# Fitting a minibinder to an Acinetobacter glyoxalase

How can a small helical protein cover a surface where oily side chains lie among charges and exposed backbone? Burying nonpolar atoms is generally favorable, but polar groups that lose their water need new partners. This site on a glyoxalase from Acinetobacter poses that problem for a 64-residue minibinder. All structures and outcomes here are model predictions, and none comes from an experiment.

Target sequence: MSKDLGPICQNGYIVKDIEKAMNEWIALGVGPWFYVENAILDNFKYKGQPHNIEMKVALANSGDVQIELIQQTNDAPSMYQDFLKSGREGFQHVAYWTEDYDAAYQYLQDKGYDVVHEGQIGGPQGRMAYFDSEYAIGIALEISELAGSKKQIFDYIKKASVGWNGSKPIRKL

Starting binder: SEARQEMRILFNMMNYMIEDGELDEIDKELFRKILKMFLELQKKYGPNEEFTEEQIEKLIKAAE

A model of the two together, with the target as the first chain:
């Protein structure tokens, strides 16, 4: 069980208009949304090369699963741009949250998946990586380090969704 | 700028938690430690134009 990734925690969507996408999910009763208009990723690499990616990110829970919307706002090379250039929009990745990032990373490499994205959000313990699993299982896999304030933030996002009455549907961060 | 992004996100999240009454169910000591770390980073790397040391100290007090 040491290589078990646990449950899928997040479904990630690549969108061309994040505010429209949030409103469509709100109409289905999913919210409230926590919205970062300019998300910065430290040490971002795409296929091993550093790039400056710029994006909007929105998060809301639907039960135990977090819905992530991503709109890239610049032309930096990325998996998100590859997805859009292939004529696709929408469901692009699932994420596992892990307290043992190195083990999860090695587990996916041992299964033969290559790392395509990697970087950090909020310092050295905010690591994330995307793997090129689509050819095998139909979707990209992400692992994300769950530590410190990130856990508390994600726990609150989920709690805010429980019994949500539609008030303050978009909450800027 | 990445430290500034994290401080902004934490600041806004704590305000939403306070408005909802959820901060009392959150580990206040963890948030206070994190905010104190951000205060030290601000002193080391210079002032954050988005919020002041006084605003950070107010949140630390609210998390006590």
């Amino acid at each position: 069980m040491s290589k078990d990734l646990g449950p899928i925690c997040q479904n990630g969507y690549i969108v061309k208009d994040i505010e429209k996408a949030m409103n469509e999910w709100i109409a289905l009763g999913v919210g409230p949304w926590f919205y970062v208009e300019n998300a910065i990723l430290d040490n971002f690499k795409y296929k091993g090369q550093p790039h400056n990616i710029e994006m909007k990110v929105a998060l809301a829970n639907s039960g135990d699963v977090q819905i992530e919307l991503i709109q890239q706002t610049n032309d930096a090379p990325s998996m998100y741009q590859d997805f859009l250039k292939s004529g696709r929009e929408g469901f692009q990745h699932v994420a596992y949250w892990t307290e043992d990032y190195d083990a999860a990373y090695q587990y996916l490499q041992d299964k033969g998946y290559d790392v395509v994205h990697e970087g950090q959000i909020g310092g050295p313990q905010g690591r994330m990586a995307y793997f090129d699993s689509e050819y095998a299982i139909g979707i990209a896999l992400e692992i994300s380090e769950l530590a410190g304030s990130k856990k508390q933030i994600f726990d609150y996002i989920k709690k805010a969704s429980v019994g949500w009455n539609g008030s303050k549907p978009i909450r800027k961060l | 700028s990445e430290a500034r992004q994290e401080m902004r996100i934490l600041f806004n999240m704590m305000n939403y938690m306070i408005e909802d009454g959820e901060l009392d169910e959150i580990d206040k000591e963890l948030f206070r430690k994190i905010l104190k770390m951000f205060l030290e980073l601000q002193k080391k790397y210079g002032p954050n134009e988005e919020f002041t040391e006084e605003q950070i100290e107010k949140l630390i007090k609210a998390a006590e």

The binder meets the target through its first two helices and the loop between them. Each variant makes substitutions in the running best, and they carry forward only if predicted binding is stronger. Residues belong to the binder unless identified as the target's.

## 1. What does N12→D do in helix 1?

Computed binding goes up sharply, making this the running best. Both side chains rest against target L173. Elsewhere, Q5 gains a hydrogen bond to the backbone of target N38 and E6 gains one to target S149, while some packing is lost. The benefit may therefore be indirect.

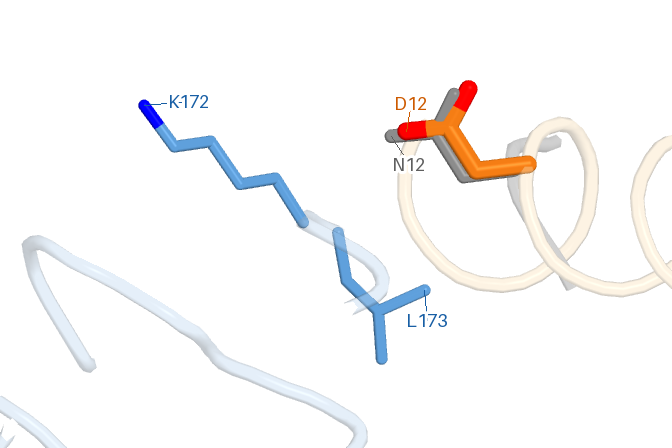
N12→D beside target K172 and L173, with the old side chain gray, the new one orange and target residues blue. Here and below, any dashes link polar atoms that lie close in one sampled model; the text counts only contacts that most of the models share.

## 2. What follows from D12→N, D24→E, F31→Y and E49→D?

Predicted binding is about the same, so the running best stands. Position 12 still touches target L173, and the other new residues make no lasting target contact. Q5 loses its bond to target N38. The contacts do not explain why reversing the previous substitution costs so little in this company.

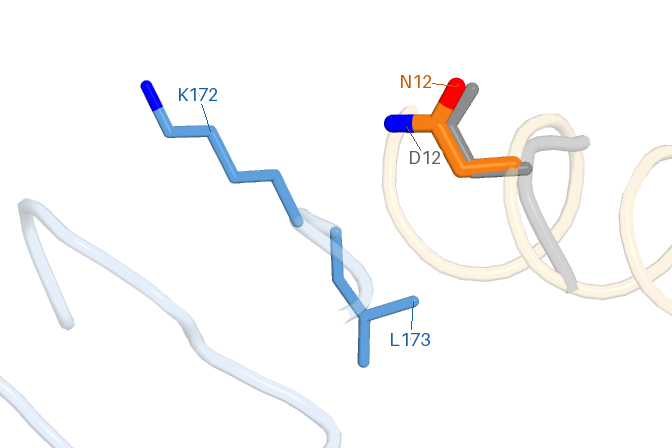
D12→N beside target K172 and L173.

## 3. How does M37→I fare in helix 2?

Predicted binding is stronger, and I37 joins the running best. Methionine touches target G148, S149 and Q152, whereas isoleucine touches only the glycine. A compact, branched side chain may fit this stretch of backbone with less flexibility to give up.

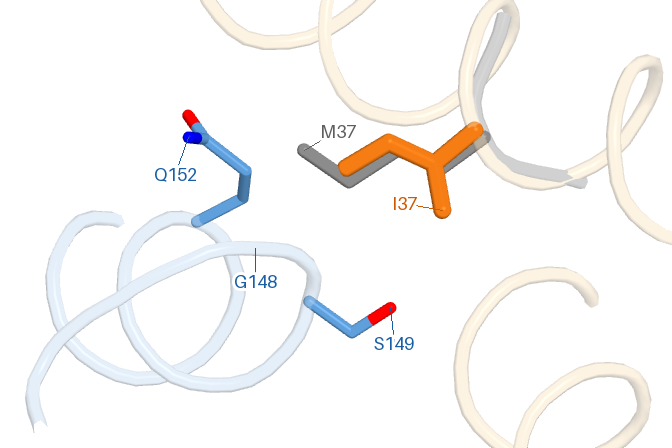
M37→I with target G148, S149 and Q152.

## 4. What happens with Q5→S, E6→I, L10→V and L30→Y?

Computed binding goes down steeply. In the running best, Q5 bonds to the target backbone, E6 bonds to target S149, and both leucines lie against a target helix. The variant cannot be placed reliably, so its contacts are unknown and no single substitution takes the blame.

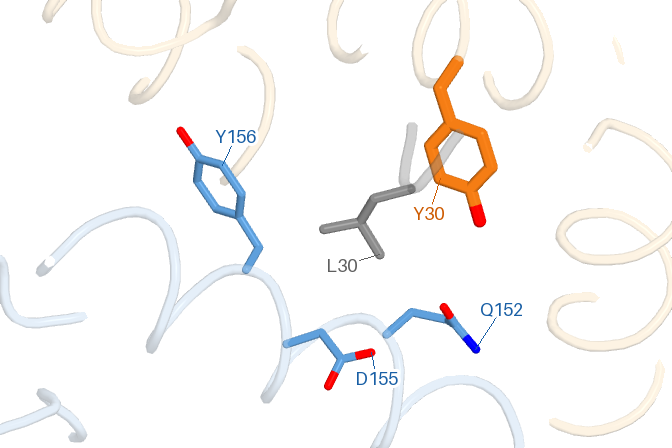
L30→Y with target Q152, D155 and Y156, the variant superimposed on the earlier pose.

## 5. What is the effect of Y16→M in helix 1?

Predicted binding is weaker. Methionine keeps contact with target R171 and L173 and adds target F34, but loses tyrosine's hydrogen bond to the backbone of target K172. The salt bridge from E19 to target K168 also disappears. Packing alone seems not to replace the hydroxyl-bearing ring.

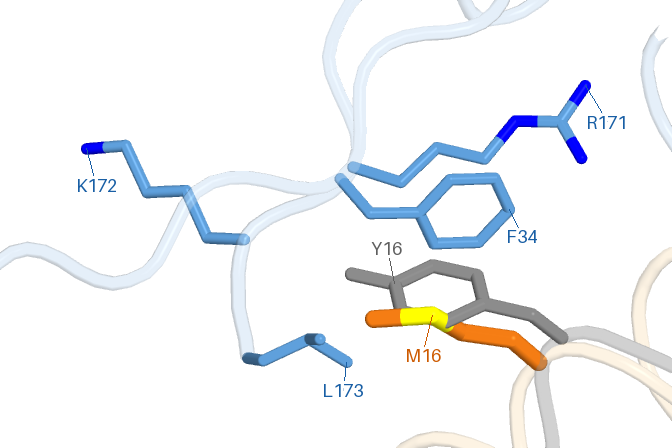
Y16→M among target F34, R171, K172 and L173.

## 6. What does E19→D change?

Computed binding holds roughly level, and E19 stays. The shorter acid preserves the salt bridge from helix 1 to target K168, although a backbone hydrogen bond to that lysine goes. That bond appears to matter little.

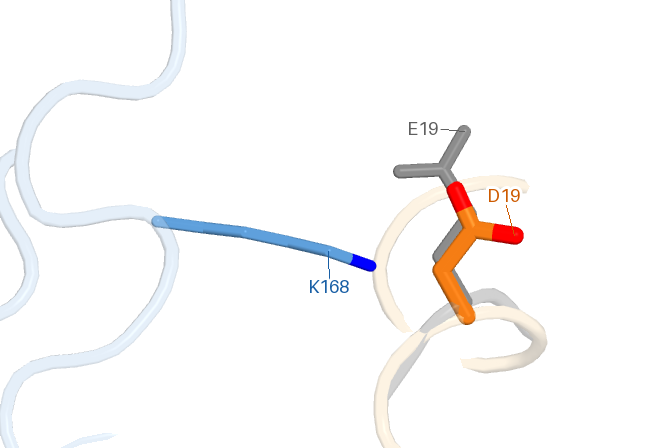
E19→D beside target K168.

## 7. How do D20→E and L30→I work together?

Computed binding goes down. In helix 1, E20 keeps the salt bridge to target R171 but loses the hydrogen bond to target Y156, perhaps because it reaches too far. In helix 2, I30 gives up target Q152. A new salt bridge from D24 to target K159 does not compensate, and the pair leaves individual effects unresolved.

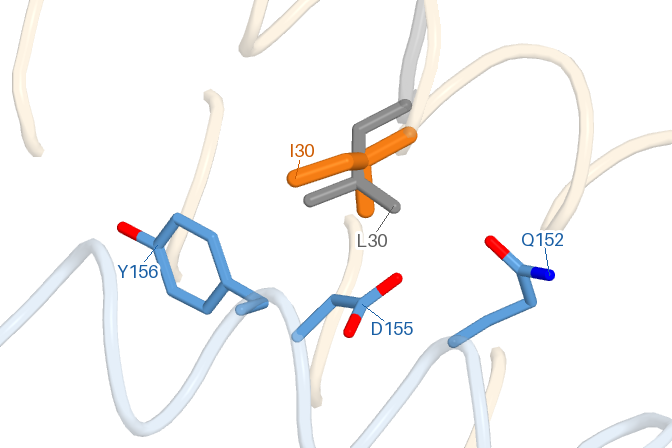
L30→I with target Q152, D155 and Y156.

## 8. What comes of I37→E?

The result is weaker predicted binding. Glutamate lies against target S149 in place of target G148 and finds no salt bridge. Bringing an unpaired charge to this surface probably costs more than the contact returns.

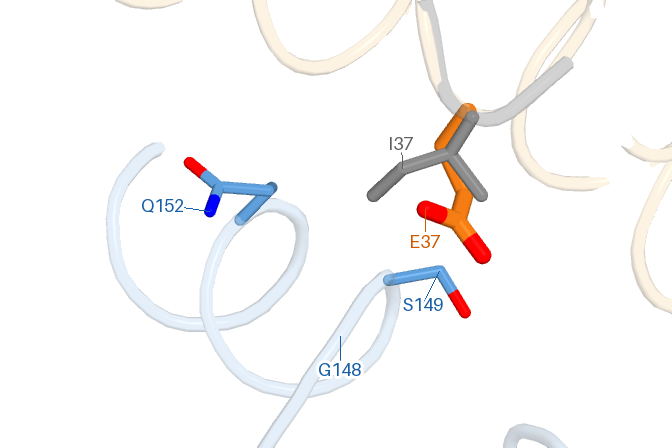
I37→E near target G148, S149 and Q152.

## 9. What do S1→L and Q5→R do near the binder's N-terminus?

Together they send computed binding down. L1 finds no stable contact. R5 still touches target I40 and adds a salt bridge to target D42, but loses glutamine's hydrogen bonds to the backbone of target N38 and I40. Those bonds may be worth more than an exposed charge pair.

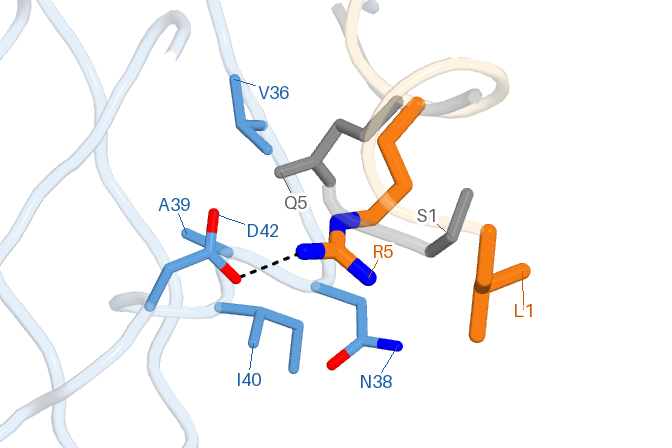
Q5→R and S1→L with target V36, N38, A39, I40 and D42.

## 10. How does the binder respond to L10→F and L30→Q?

Predicted binding is much weaker. F10 only grazes target S149 and I153, where leucine sits firmly. Q30 retains target Q152 but lets go of target D155 and Y156. Both binder helices lose packing, and either loss could be responsible.

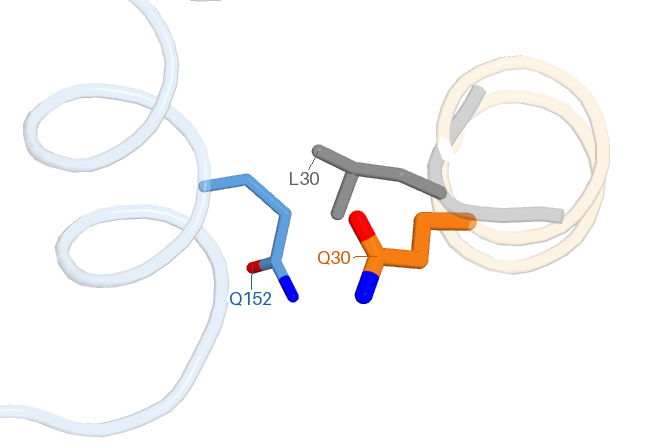
L30→Q beside target Q152, with the old binder superimposed on the new pose.

## 11. What about E19→M?

Predicted binding is essentially unchanged, so E19 remains. Methionine leans against target K168, while D20 takes over the salt bridge to it. This handover may explain why position 19 can do without its charge.

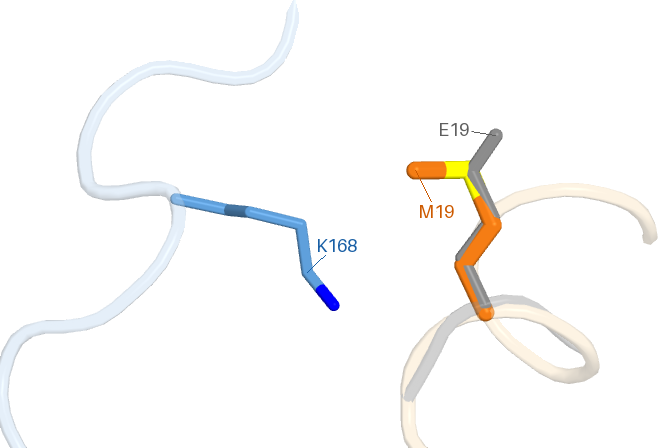
E19→M beside target K168.

## 12. Where do M13→F and M17→Y lead?

Computed binding goes down. In helix 1, F13 keeps target F34, I153 and Y156 and adds target I157 and L173, while position 17 stays against target Y156. However, D12 and Y16 lose target L173, and Q5 loses its bond to target I40. The rings may gain contact by displacing their neighbors.

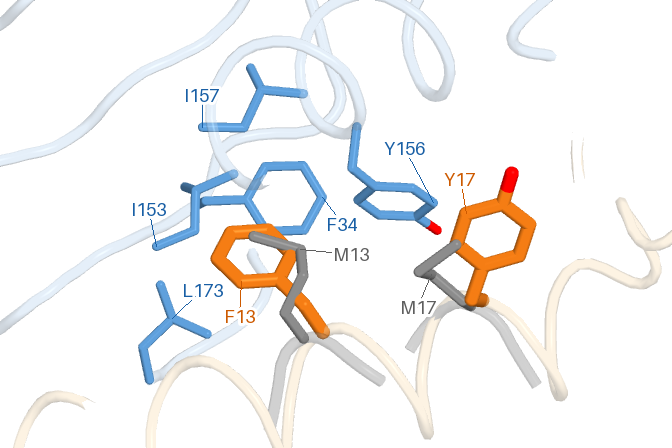
M13→F and M17→Y among target F34, I153, Y156, I157 and L173.

## 13. What results from Q5→I, L10→H, I26→E and K33→S?

Predicted binding is far weaker. I5 loses glutamine's hold on the target backbone, and H10 gains a hydrogen bond to target S149 but leaves target I153. Positions 26 and 33 keep similar contacts. The helix 1 losses are plausible causes, though neither is isolated.

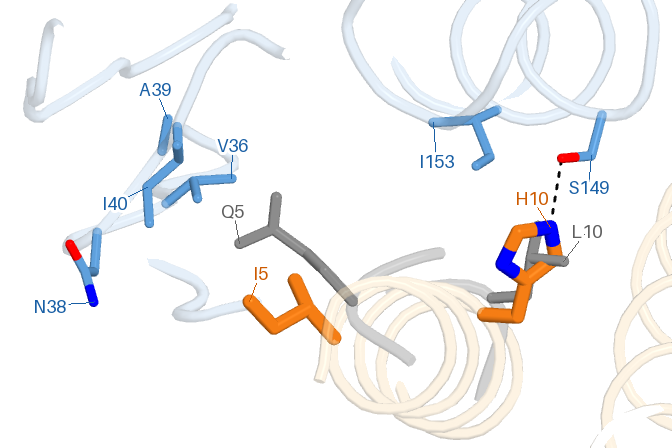
L10→H and Q5→I with target V36, N38, A39, I40, S149 and I153.

## 14. What does K33→S do alone?

Computed binding goes down. Lysine in helix 2 lies along target Q152, which serine scarcely reaches. Its long carbon chain probably supplies useful packing, and added contacts from I37 do not make up the difference.

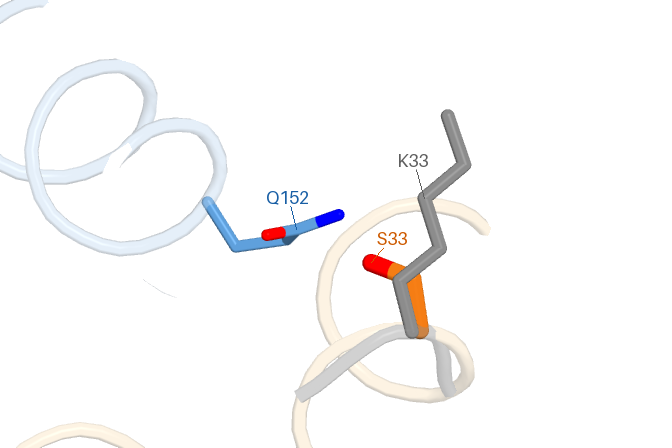
K33→S beside target Q152.

## 15. How do E2→A and L30→I combine?

Predicted binding is stronger, and both enter the running best. In helix 1, alanine gives up contact with target G123 but removes a negative charge near target D42. I30 again leaves target Q152, and D24 again pairs with target K159. Because L30→I also appears in variant 7, the contrast suggests that relieving repulsion helps here and D20→E hurts there.

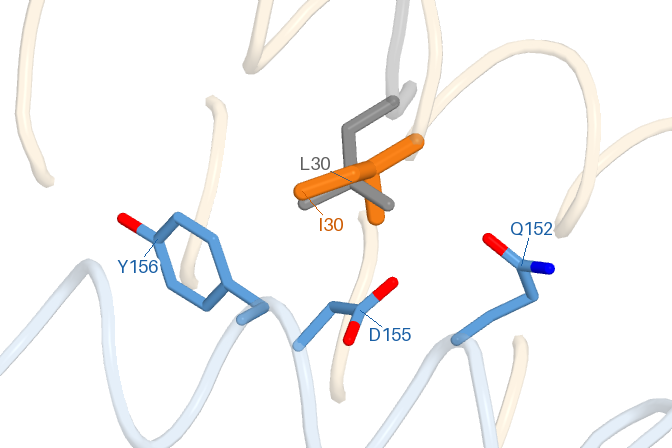
L30→I with target Q152, D155 and Y156.

## 16. What happens with I37→N?

Computed binding goes down sharply. Isoleucine's contact with target G148 vanishes, and asparagine forms no steady replacement. Together with the glutamate result, this suggests a preference for a nonpolar side chain.

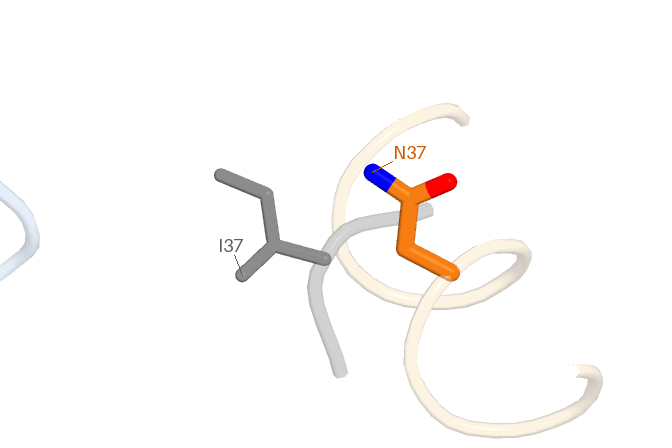
I37→N with the old binder superimposed on the new pose and no target residue near enough to draw.

## 17. What do D12→N, E22→P, D27→S and I34→M bring?

Computed binding goes up, and all four pass into the running best. In helix 2, M34 keeps target Q152 and adds target I153, while S27 replaces a salt bridge to target K159 with simple contact. N12 stays against target L173, now joined by M13. Position 22 remains off the target, though proline may stiffen the loop. Fuller nonpolar packing could explain the gain, but credit belongs to the group.

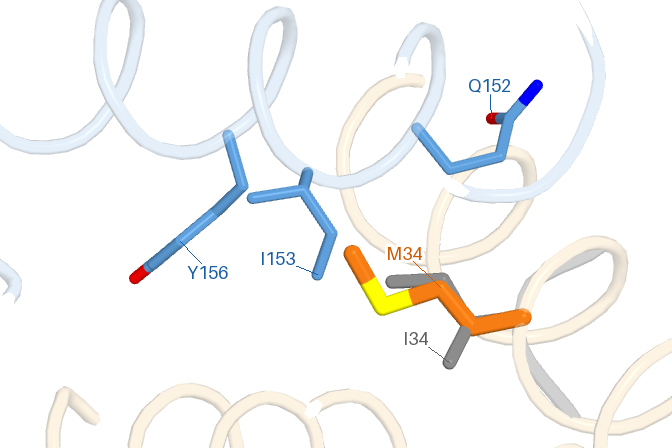
I34→M with target Q152, I153 and Y156.

## 18. How do S1→F and L10→W fare?

Predicted binding is much weaker. F1 makes no lasting contact. W10 extends beyond target S149 to target Q152 and I153, yet E6 loses its packing against target S149 and I37 leaves target G148. The large ring may wedge the surfaces apart.

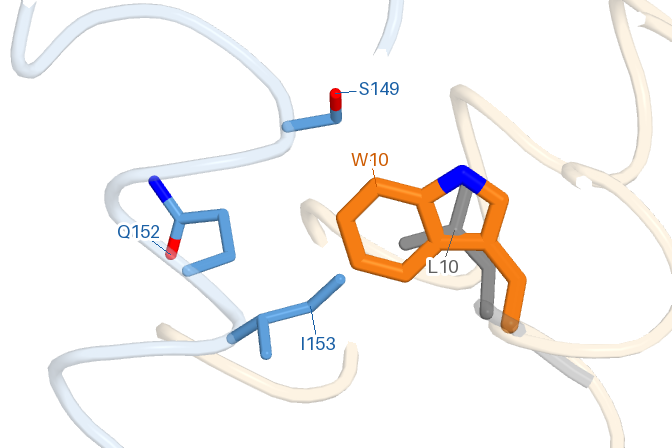
L10→W with target S149, Q152 and I153.

## What this target wants from a binder

The best design is variant 17, with a confidently modelled interface and far stronger predicted binding than the start. It carries E2→A, E22→P, D27→S, L30→I, I34→M and M37→I, with position 12 back at asparagine.

Final binder: SAARQEMRILFNMMNYMIEDGPLDEISKEIFRKMLKIFLELQKKYGPNEEFTEEQIEKLIKAAE

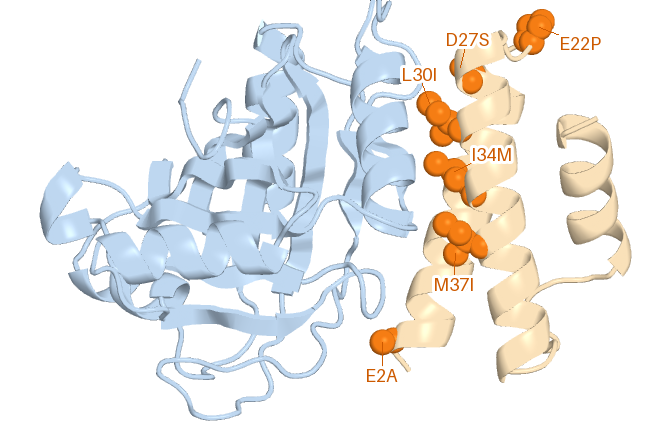
The final complex, with the target pale blue, the binder pale orange and side chains that differ from the start as orange spheres.

The predictions favor a nonpolar center of moderately sized side chains. I9, L10, M13, M17 and M34 together cover target F34, S149, I153, Y156 and L173. Alongside them, I30 and the long chain of K33 meet target Q152, and isoleucine is the best residue tried at position 37, against target G148.

Around that center, they favor polar groups with the reach to meet a partner: Q5 and Y16 for the target backbone, E6 for target S149, and D20 for target Y156 and R171. D24 pairs with target K159, while position 19 tolerates either acid or methionine.

The predictions argue against polar residues at 37, serine at 33 and methionine at 16. With less certainty, because the substitutions come in groups, they also argue against rings at 10, 13 and 17, replacing Q5, and leaving an acid beside target D42.